The nanobody covered a mixed hydrophobic and acidic surface of a DUF3846 domain-containing protein from Priestia aryabhattai, formed by a helix, a neighboring strand and glycine-bearing loops. All structures and binding outcomes described here were computed, and none was measured.

Target sequence: MLKVIIVEPNEMPYVREIGDGLYCMRKIVGGYIECVNLGIGLTLVCNEEGKLNGLPPNRIVGGDVIAGTFFLTKREANTGDFVDLSELEIEMLMNDFCEFVIGR

Starting nanobody: EVQLVESGGGLVQTGGSLRLSCTASGSISSFDTIGWYRQVPGTQYELVAGINKNDRTAYEDSVKGRFTISRDNAKNTLYLQMNSLKPEDTGMYYCAGLNLAYATDSWGQGTQVTVSS

This is the structural model for those sequences.
Amino acid sequence: MLKVIIVEPNEMPYVREIGDGLYCMRKIVGGYIECVNLGIGLTLVCNEEGKLNGLPPNRIVGGDVIAGTFFLTKREANTGDFVDLSELEIEMLMNDFCEFVIGR
Amino acid sequence: EVQLVESGGGLVQTGGSLRLSCTASGSISSFDTIGWYRQVPGTQYELVAGINKNDRTAYEDSVKGRFTISRDNAKNTLYLQMNSLKPEDTGMYYCAGLNLAYATDSWGQGTQVTVSS
């Protein structure tokens, strides 16, 4: 199980424990995954083809619109394995994604 | 690119206090999240205390009540007041911040804190 922050279009972020396999991640984002490195050990996982598949705009990150549901996770530097967000990281990040992309 | 420079580390006895400073070369308010990380050699950085753009603070359980993080946007400086220091607080302390608009982080070069018994 993997503790992550889920961000849905037009919704406030929330915490979930999810299966740590690729299948579970694909179910959450609705397709093949794309990983975006945010820095400080954080990774954003989104639908690789979200815009092409007409998923709703969600948030702006890295100067680009992320389409569809995404989640925030952490990757271990040495292995690249997905690992839990700590409670401290969750407290820090929960308010960072409160601004929605308006439109569509 | 915003650069971060830490200062204020040093050698102190158990029970003592230190105040760390982290000065940004640009606007420190540009970070969505900024905080203090501590490195135990051979492991990942451990977030010790953080502050977000809405002035919400959070602390690692082992430092709650002893450490206080604060930010002075006019001076572009982040602070960590460290009281009641213990030998287990010894480590290299880094200031680091996340900018979501650019999907980038900034890290200082670190300041050593050594707490003697």
């Amino acid at each position: 199980m993997l503790k992550v922050i889920i961000v849905e279009p037009n919704e406030m972020p929330y915490v979930r424990e999810i299966g740590d396999g690729l299948y579970c991640m694909r179910k959450i984002v609705g397709g093949y995954i794309e990983c975006v490195n945010l820095g400080i050990g954080l990774t954003l996982v989104c639908n690789e083809e979200g815009k092409l598949n007409g998923l709703p705009p969600n948030r702006i990150v890295g100067g680009d619109v992320i389409a569809g549901t995404f989640f925030l996770t952490k990757r271990e530097a040495n292995t690249g394995d997905f690992v839990d967000l700590s409670e401290l990281e969750i407290e820090m990040l929960m308010n960072d994604f409160c601004e929605f992309v308006i439109g569509r | 690119e915003v650069q971060l420079v830490e200062s204020g580390g040093g050698l102190v006895q158990t029970g003592g206090s230190l105040r760390l400073s982290c000065t940004a070369s640009g606007s420190i308010s540009s970070f969505d999240t900024i905080g203090w990380y501590r490195q135990v050699p051979g492991t990942q950085y451990e977030l010790v205390a953080g502050i977000n753009k809405n002035d919400r603070t959070a602390y690692e359980d082992s430092v709650k009540g002893r450490f206080t993080i604060s930010r002075d946007n006019a001076k572009n400086t982040l602070y960590l007041q460290m009281n009641s220091l213990k030998p287990e607080d010894t480590g290299m302390y880094y200031c680091a911040g996340l900018n979501l608009a650019y999907a980038t982080d900034s890290w200082g070069q670190g300041t050593q804190v050594t707490v003697s018994s």

Residues were numbered sequentially along each chain, not by an antibody scheme. Initially, the binder's Thr33, Leu47 and Ala58 lay against the target helix at Leu88, Glu91 and Met92. Its CDR3 loop reached the target's Leu38, Ile40, Gly62, Asp96 and Phe97. Each mutant was compared with the parent sequence, meaning the best design up to that point.

## Mutant 1: positions 100 and 103

Mutating leucine 100 to histidine and alanine 103 to glutamine was predicted to make binding far weaker. The binder's Leu100 had rested on target Asp96 and Phe97, whereas Ala103 only grazed the surface. The mutant could not be placed reliably, so any explanation was tentative, but polar histidine may have suited the site beside Phe97 poorly. Neither mutation was kept.

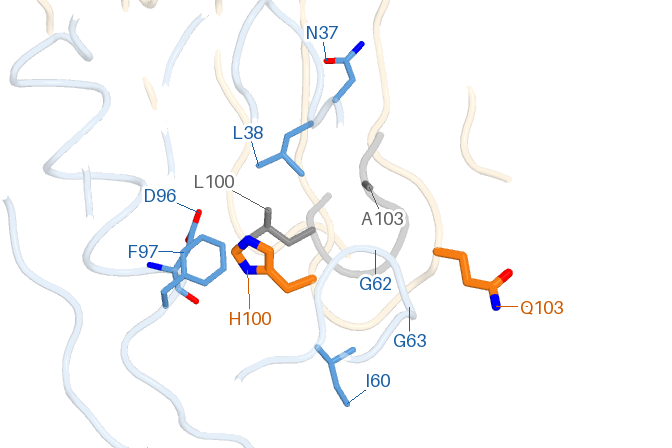
Leucine 100 to histidine and alanine 103 to glutamine near target Leu38, Gly62, Asp96 and Phe97, with old side chains gray, new ones orange and target residues blue. Dashes in these pictures mark polar contacts in a single prediction; the text follows the consensus of the predictions, so the two can differ.

## Mutant 2: position 101

With alanine 101 changed to leucine, the complex was expected to form about as readily as before. Both residues hydrogen-bonded to target Gly62 and Gly63 through the main chain, which probably explained why side-chain size mattered little. Alanine was retained.

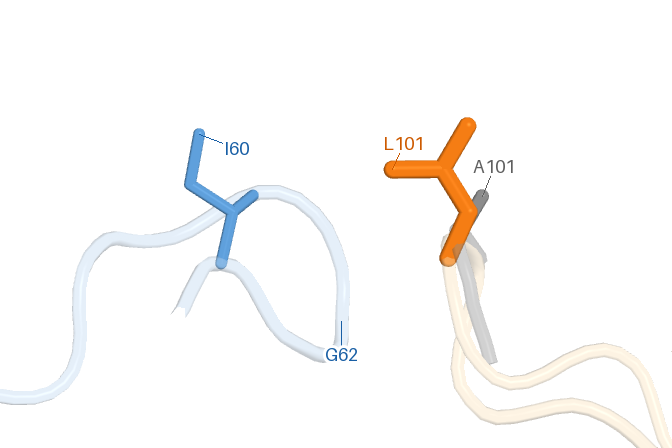
Alanine 101 to leucine, with target Ile60 and Gly62.

## Mutant 3: positions 32 and 52

After mutation of aspartate 32 to serine and asparagine 52 to tyrosine, modeled binding was worse than the parent's. Serine, like aspartate, hardly reached target Asp96. Tyrosine made new contacts with target Glu91, Met92 and Asn95, but the binder's Ala58 lost its hold on Glu91 and Met92. The bulky ring may have displaced existing packing, and the pair was discarded.

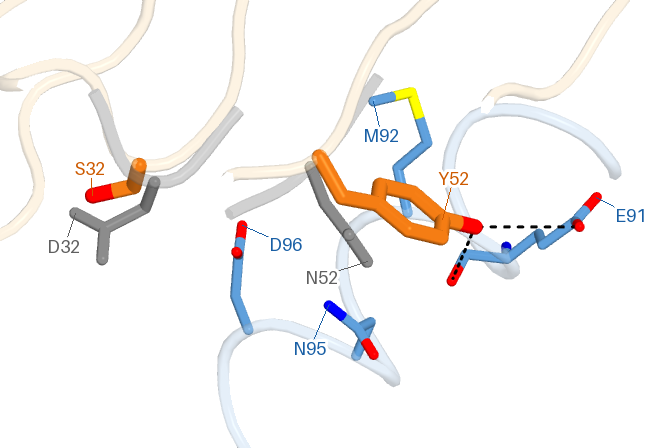
Aspartate 32 to serine and asparagine 52 to tyrosine, with target Glu91, Met92, Asn95 and Asp96.

## Mutant 4: positions 34 and 54

Changing isoleucine 34 to leucine and asparagine 54 to valine left predicted binding much as it was. Neither position touched the target consistently before or after, and the parent sequence stood. In this model the binder's Asp32 lay near target Asp96, bringing like charges together.

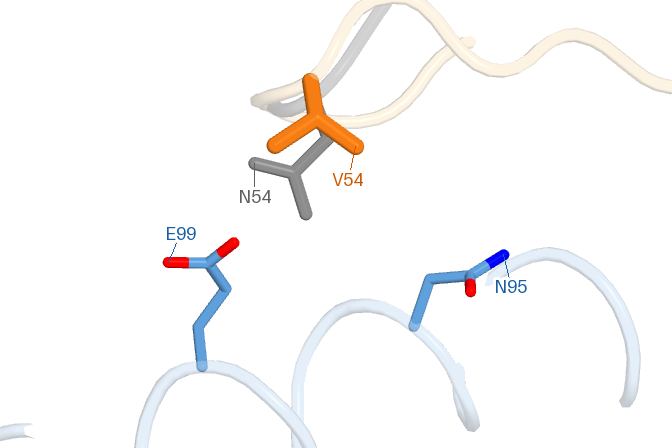
Asparagine 54 to valine, with target Asn95 and Glu99.

## Mutant 5: positions 97 and 105

In the mutant with glycine 97 to arginine and aspartate 105 to histidine, computed engagement of the target waned. Arginine found no stable partner. The binder's Asp105 had lain against target Gly39 and Ile40 and hydrogen-bonded to the Ile40 backbone; histidine bonded to the Leu38 backbone instead. The pose shifted and Ala58 lost its packing on the target helix, suggesting that Asp105 had helped to seat the binder. Both mutations were dropped.

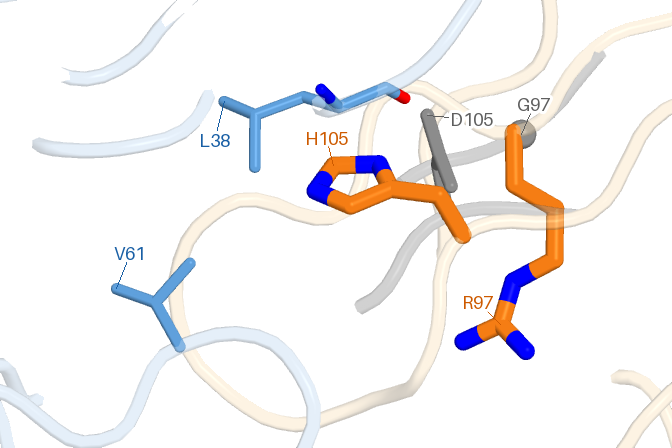
Glycine 97 to arginine and aspartate 105 to histidine, with target Leu38 and Val61 and the old binder laid onto the new pose.

## Mutant 6: positions 33 and 56

Mutating threonine 33 to methionine and arginine 56 to leucine yielded a tighter predicted binder. Threonine had packed only against target Met92, whereas the longer, flexible methionine also reached Ile40 and Leu93, plausibly filling hydrophobic space between loop and helix. Leucine settled on target Glu91, where arginine had merely brushed Asn95, and the binder's Asn52 gained a hydrogen bond to the Met92 backbone. The two contributions could not be separated, and both mutations entered the parent sequence.

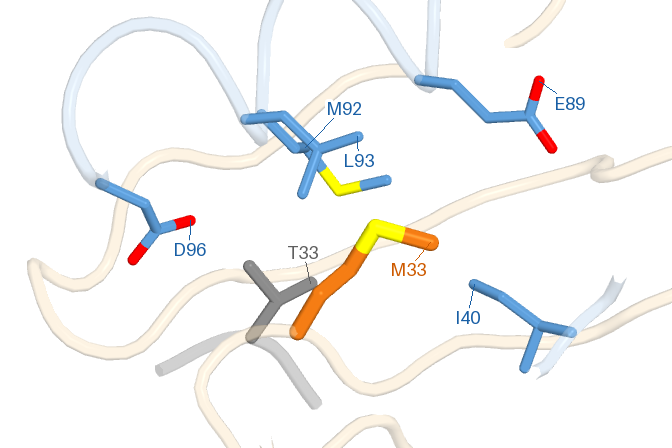
Threonine 33 to methionine, with target Ile40, Met92 and Leu93.

## Mutant 7: position 32

The aspartate 32 to asparagine mutant was predicted to bind more tightly than its parent. Aspartate had sat close to the equally negative Asp96 of the target, whereas asparagine packed against that residue and hydrogen-bonded to it. A neutral amide of similar size had apparently turned repulsion into attraction. The binder's Thr104 also gained a main-chain hydrogen bond with target Leu38. This mutant became the parent sequence.

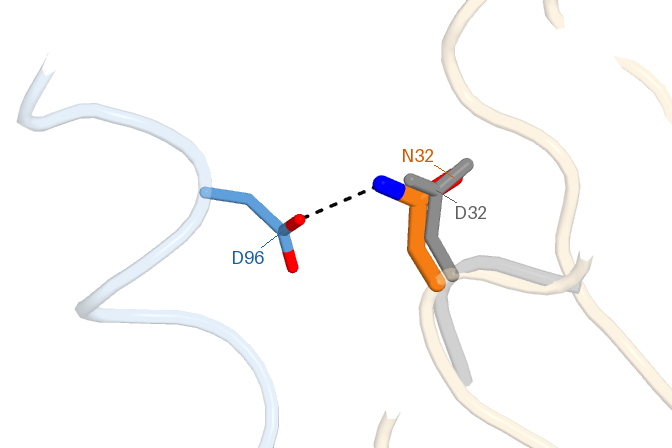
Aspartate 32 to asparagine, with target Asp96.

## Mutant 8: positions 32 and 105

With asparagine 32 changed to glutamine and aspartate 105 to valine, the complex was expected to form far less readily. The longer glutamine still touched target Asp96 but lost the hydrogen bond. Valine packed along target Leu38 to Ile40 and bonded to Leu38 through its main chain but, like histidine earlier, gave up the bond to the Ile40 backbone. Either loss could have contributed, and neither mutation was retained.

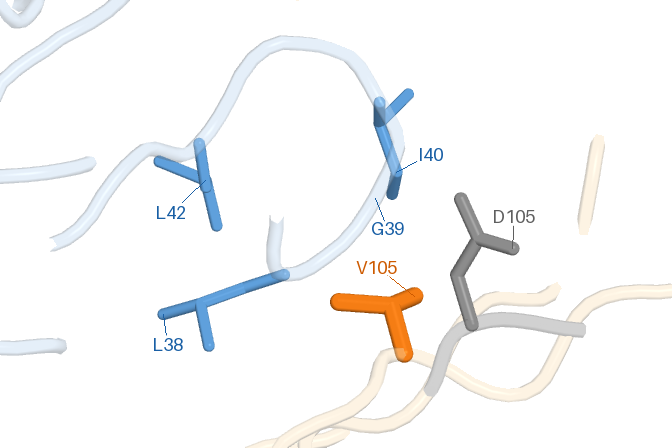
Aspartate 105 to valine, with target Leu38, Gly39, Ile40 and Leu42.

## Mutant 9: positions 32 and 103

After mutation of asparagine 32 to tyrosine and alanine 103 to arginine, modeled binding was far worse. Tyrosine kept a hydrogen bond to target Asp96 and added packing on Leu93, while arginine extended alanine's contact with Leu38 to Val36 and Gly62. However, the binder's Leu100 lost its packing on Asp96 and its main-chain bond to Gly62. The added bulk may have pushed CDR3 out of place, and the parent sequence was kept.

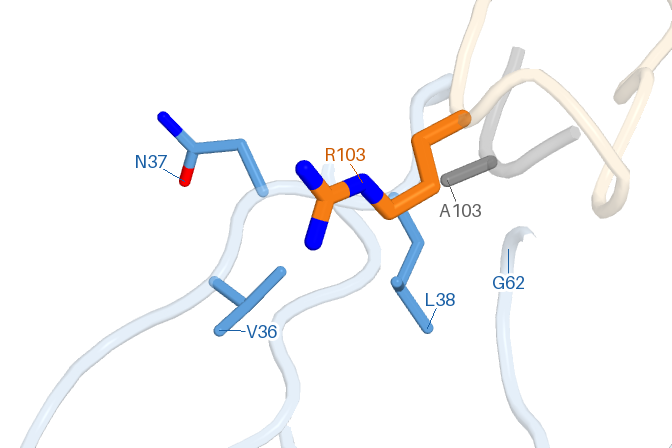
Alanine 103 to arginine, with target Val36, Asn37, Leu38 and Gly62.

## Mutant 10: positions 50 and 54

Changing glycine 50 to threonine and asparagine 54 to histidine loosened predicted binding. Position 54 stayed at the margin, near target Asn95. Threonine pressed against target Met92, which glycine had scarcely touched, and the binder's Asn52 lost its bond to that residue's backbone. This suggested crowding against the helix, and the mutant was set aside.

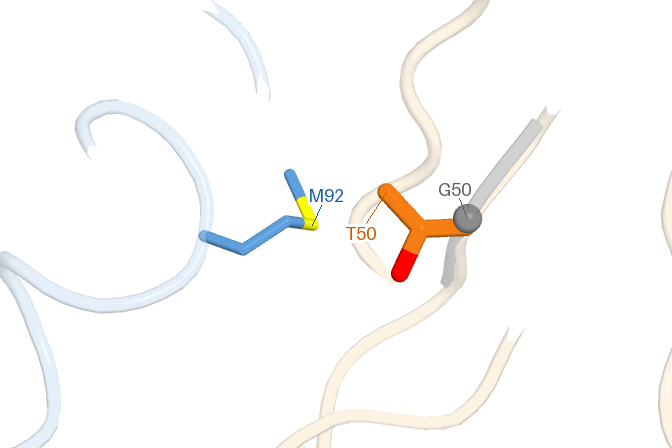
Glycine 50 to threonine, with target Met92.

## Mutant 11: positions 56 and 104

With leucine 56 to glycine and threonine 104 to serine, computed engagement of the target was essentially unchanged. Serine preserved the main-chain bond to target Leu38. Glycine gave up leucine's packing on target Glu91 at no evident cost, implying that this contact had added little in mutant 6. The parent sequence remained in place.

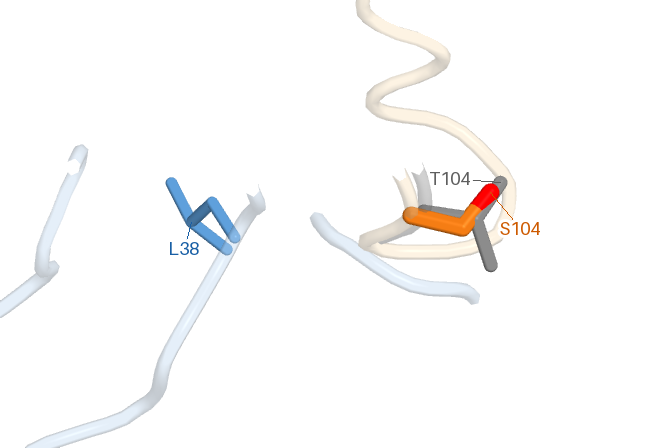
Threonine 104 to serine, with target Leu38.

## Mutant 12: position 102

Mutating tyrosine 102 to threonine yielded a binder predicted to match its parent. Both residues only skimmed target Gly62, so the aromatic ring appeared dispensable. The mutation was not adopted.

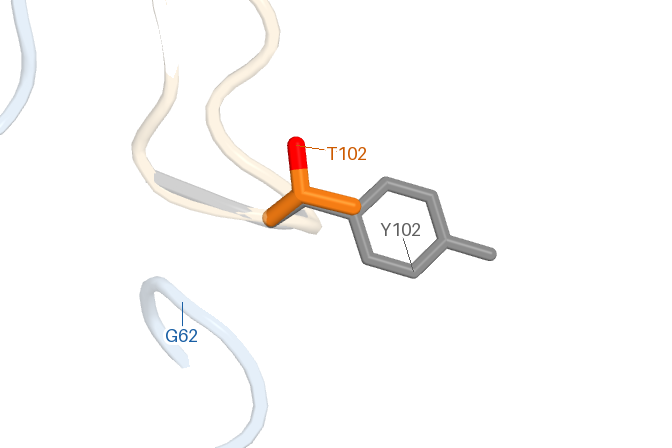
Tyrosine 102 to threonine, with target Gly62.

## Mutant 13: position 53

The lysine 53 to arginine mutant was predicted to bind about as tightly as the parent sequence. Neither basic side chain held a persistent contact, despite the nearby target Asp96, and lysine was retained.

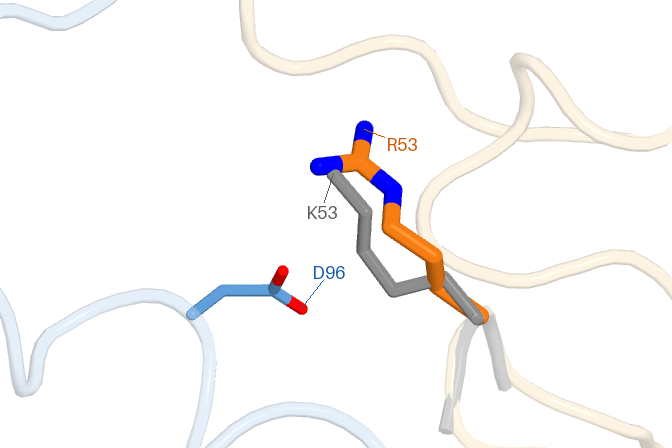
Lysine 53 to arginine, with target Asp96.

## Mutant 14: positions 33 and 98

With methionine 33 and leucine 98 each changed to isoleucine, the complex was expected to form less readily. Ile33 kept target Met92 and Leu93 but no longer reached Ile40. Ile98 still touched target Gly39 and Ile40, yet the binder's Ala103 and Thr104 lost their contacts with Leu38. Branching near the backbone may have fitted less well at either position, and both mutations were discarded.

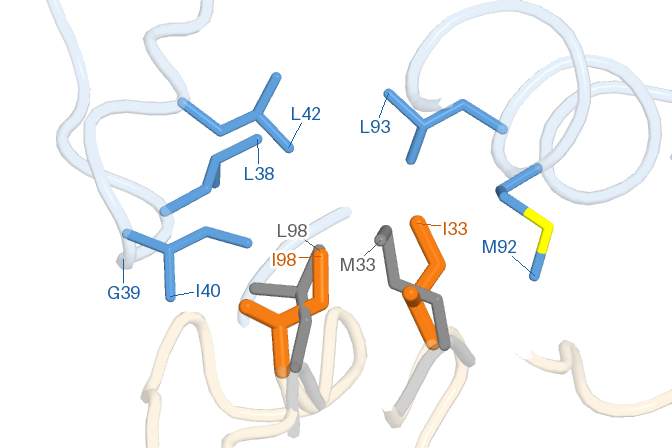
Methionine 33 and leucine 98 to isoleucine, with target Leu38, Gly39, Ile40, Met92 and Leu93.

## Mutant 15: positions 98 and 100

After leucine 98 and leucine 100 were both mutated to asparagine, modeled binding was far worse. Asn98 still touched target Ile40 and bonded to the Leu38 backbone, but Asn100 lost leucine's packing on Leu38, Asp96 and Phe97 and its main-chain bond to Gly62. Together with mutant 1, this suggested that position 100 needed a hydrophobic side chain. Both leucines stayed.

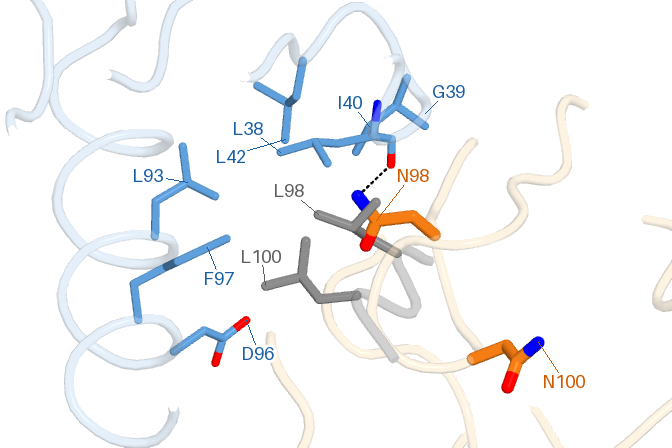
Leucines 98 and 100 to asparagine, with target Leu38, Ile40, Asp96 and Phe97.

## Mutant 16: positions 58 and 103

Changing alanine 58 to glycine and alanine 103 to arginine tightened predicted binding. Glycine relinquished most of alanine's packing on target Leu88 and Met92, while the binder's Leu47 and Leu56 gained contacts with the same helix. Arginine lay across target Val36, Leu38 and Gly62 and formed a salt bridge with Asp64, which it had not done in mutant 9. That earlier decline may therefore have reflected Tyr32, or arginine may have needed Gly58; it was never tested alone. Both mutations were kept.

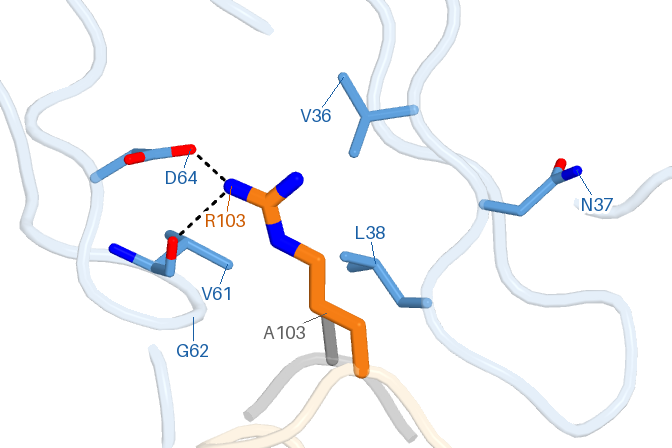
Alanine 103 to arginine, with target Val36, Leu38, Gly62 and Asp64.

## The resulting interface

Mutant 16 was the best design overall, carrying Asn32, Met33, Leu56, Gly58 and Arg103. Its interface was modeled with confidence, and it was predicted to bind far better than the starting nanobody.

Final nanobody: EVQLVESGGGLVQTGGSLRLSCTASGSISSFNMIGWYRQVPGTQYELVAGINKNDLTGYEDSVKGRFTISRDNAKNTLYLQMNSLKPEDTGMYYCAGLNLAYRTDSWGQGTQVTVSS

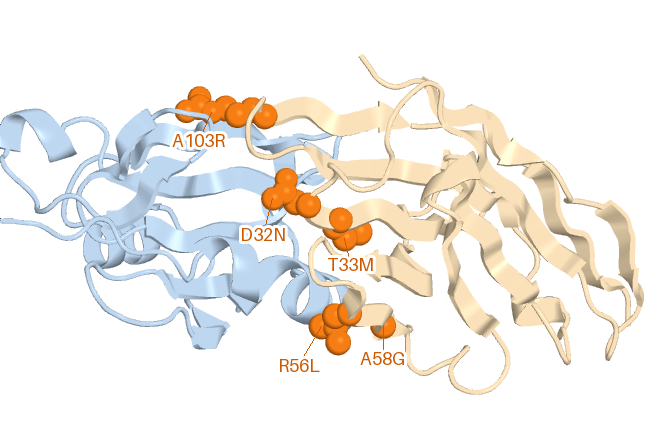
The whole final complex, with the target pale blue, the binder pale orange and side chains that differ from the start as orange spheres.

The predictions favored a hydrophobic center, with the binder's Leu100 against target Leu38 and Phe97, Leu98 and Trp107 against Ile40, and Met33 against Met92. Around it they favored well-matched polar groups on the binder: a short neutral amide at 32 facing Asp96, asparagine at 52 and aspartate at 105 bonding to the target backbone, and arginine at 103 reaching Asp64, at least alongside Gly58. Binder positions 53, 101 and 102 tolerated the mutations tried.

The clearest feature to avoid was a negative charge at 32. Polar residues at 100, larger residues at 32, 50 or 52, and replacement of Asp105 also accompanied weaker predicted binding, although always in double mutants. New contacts were no guarantee of improvement when they came at the expense of established ones.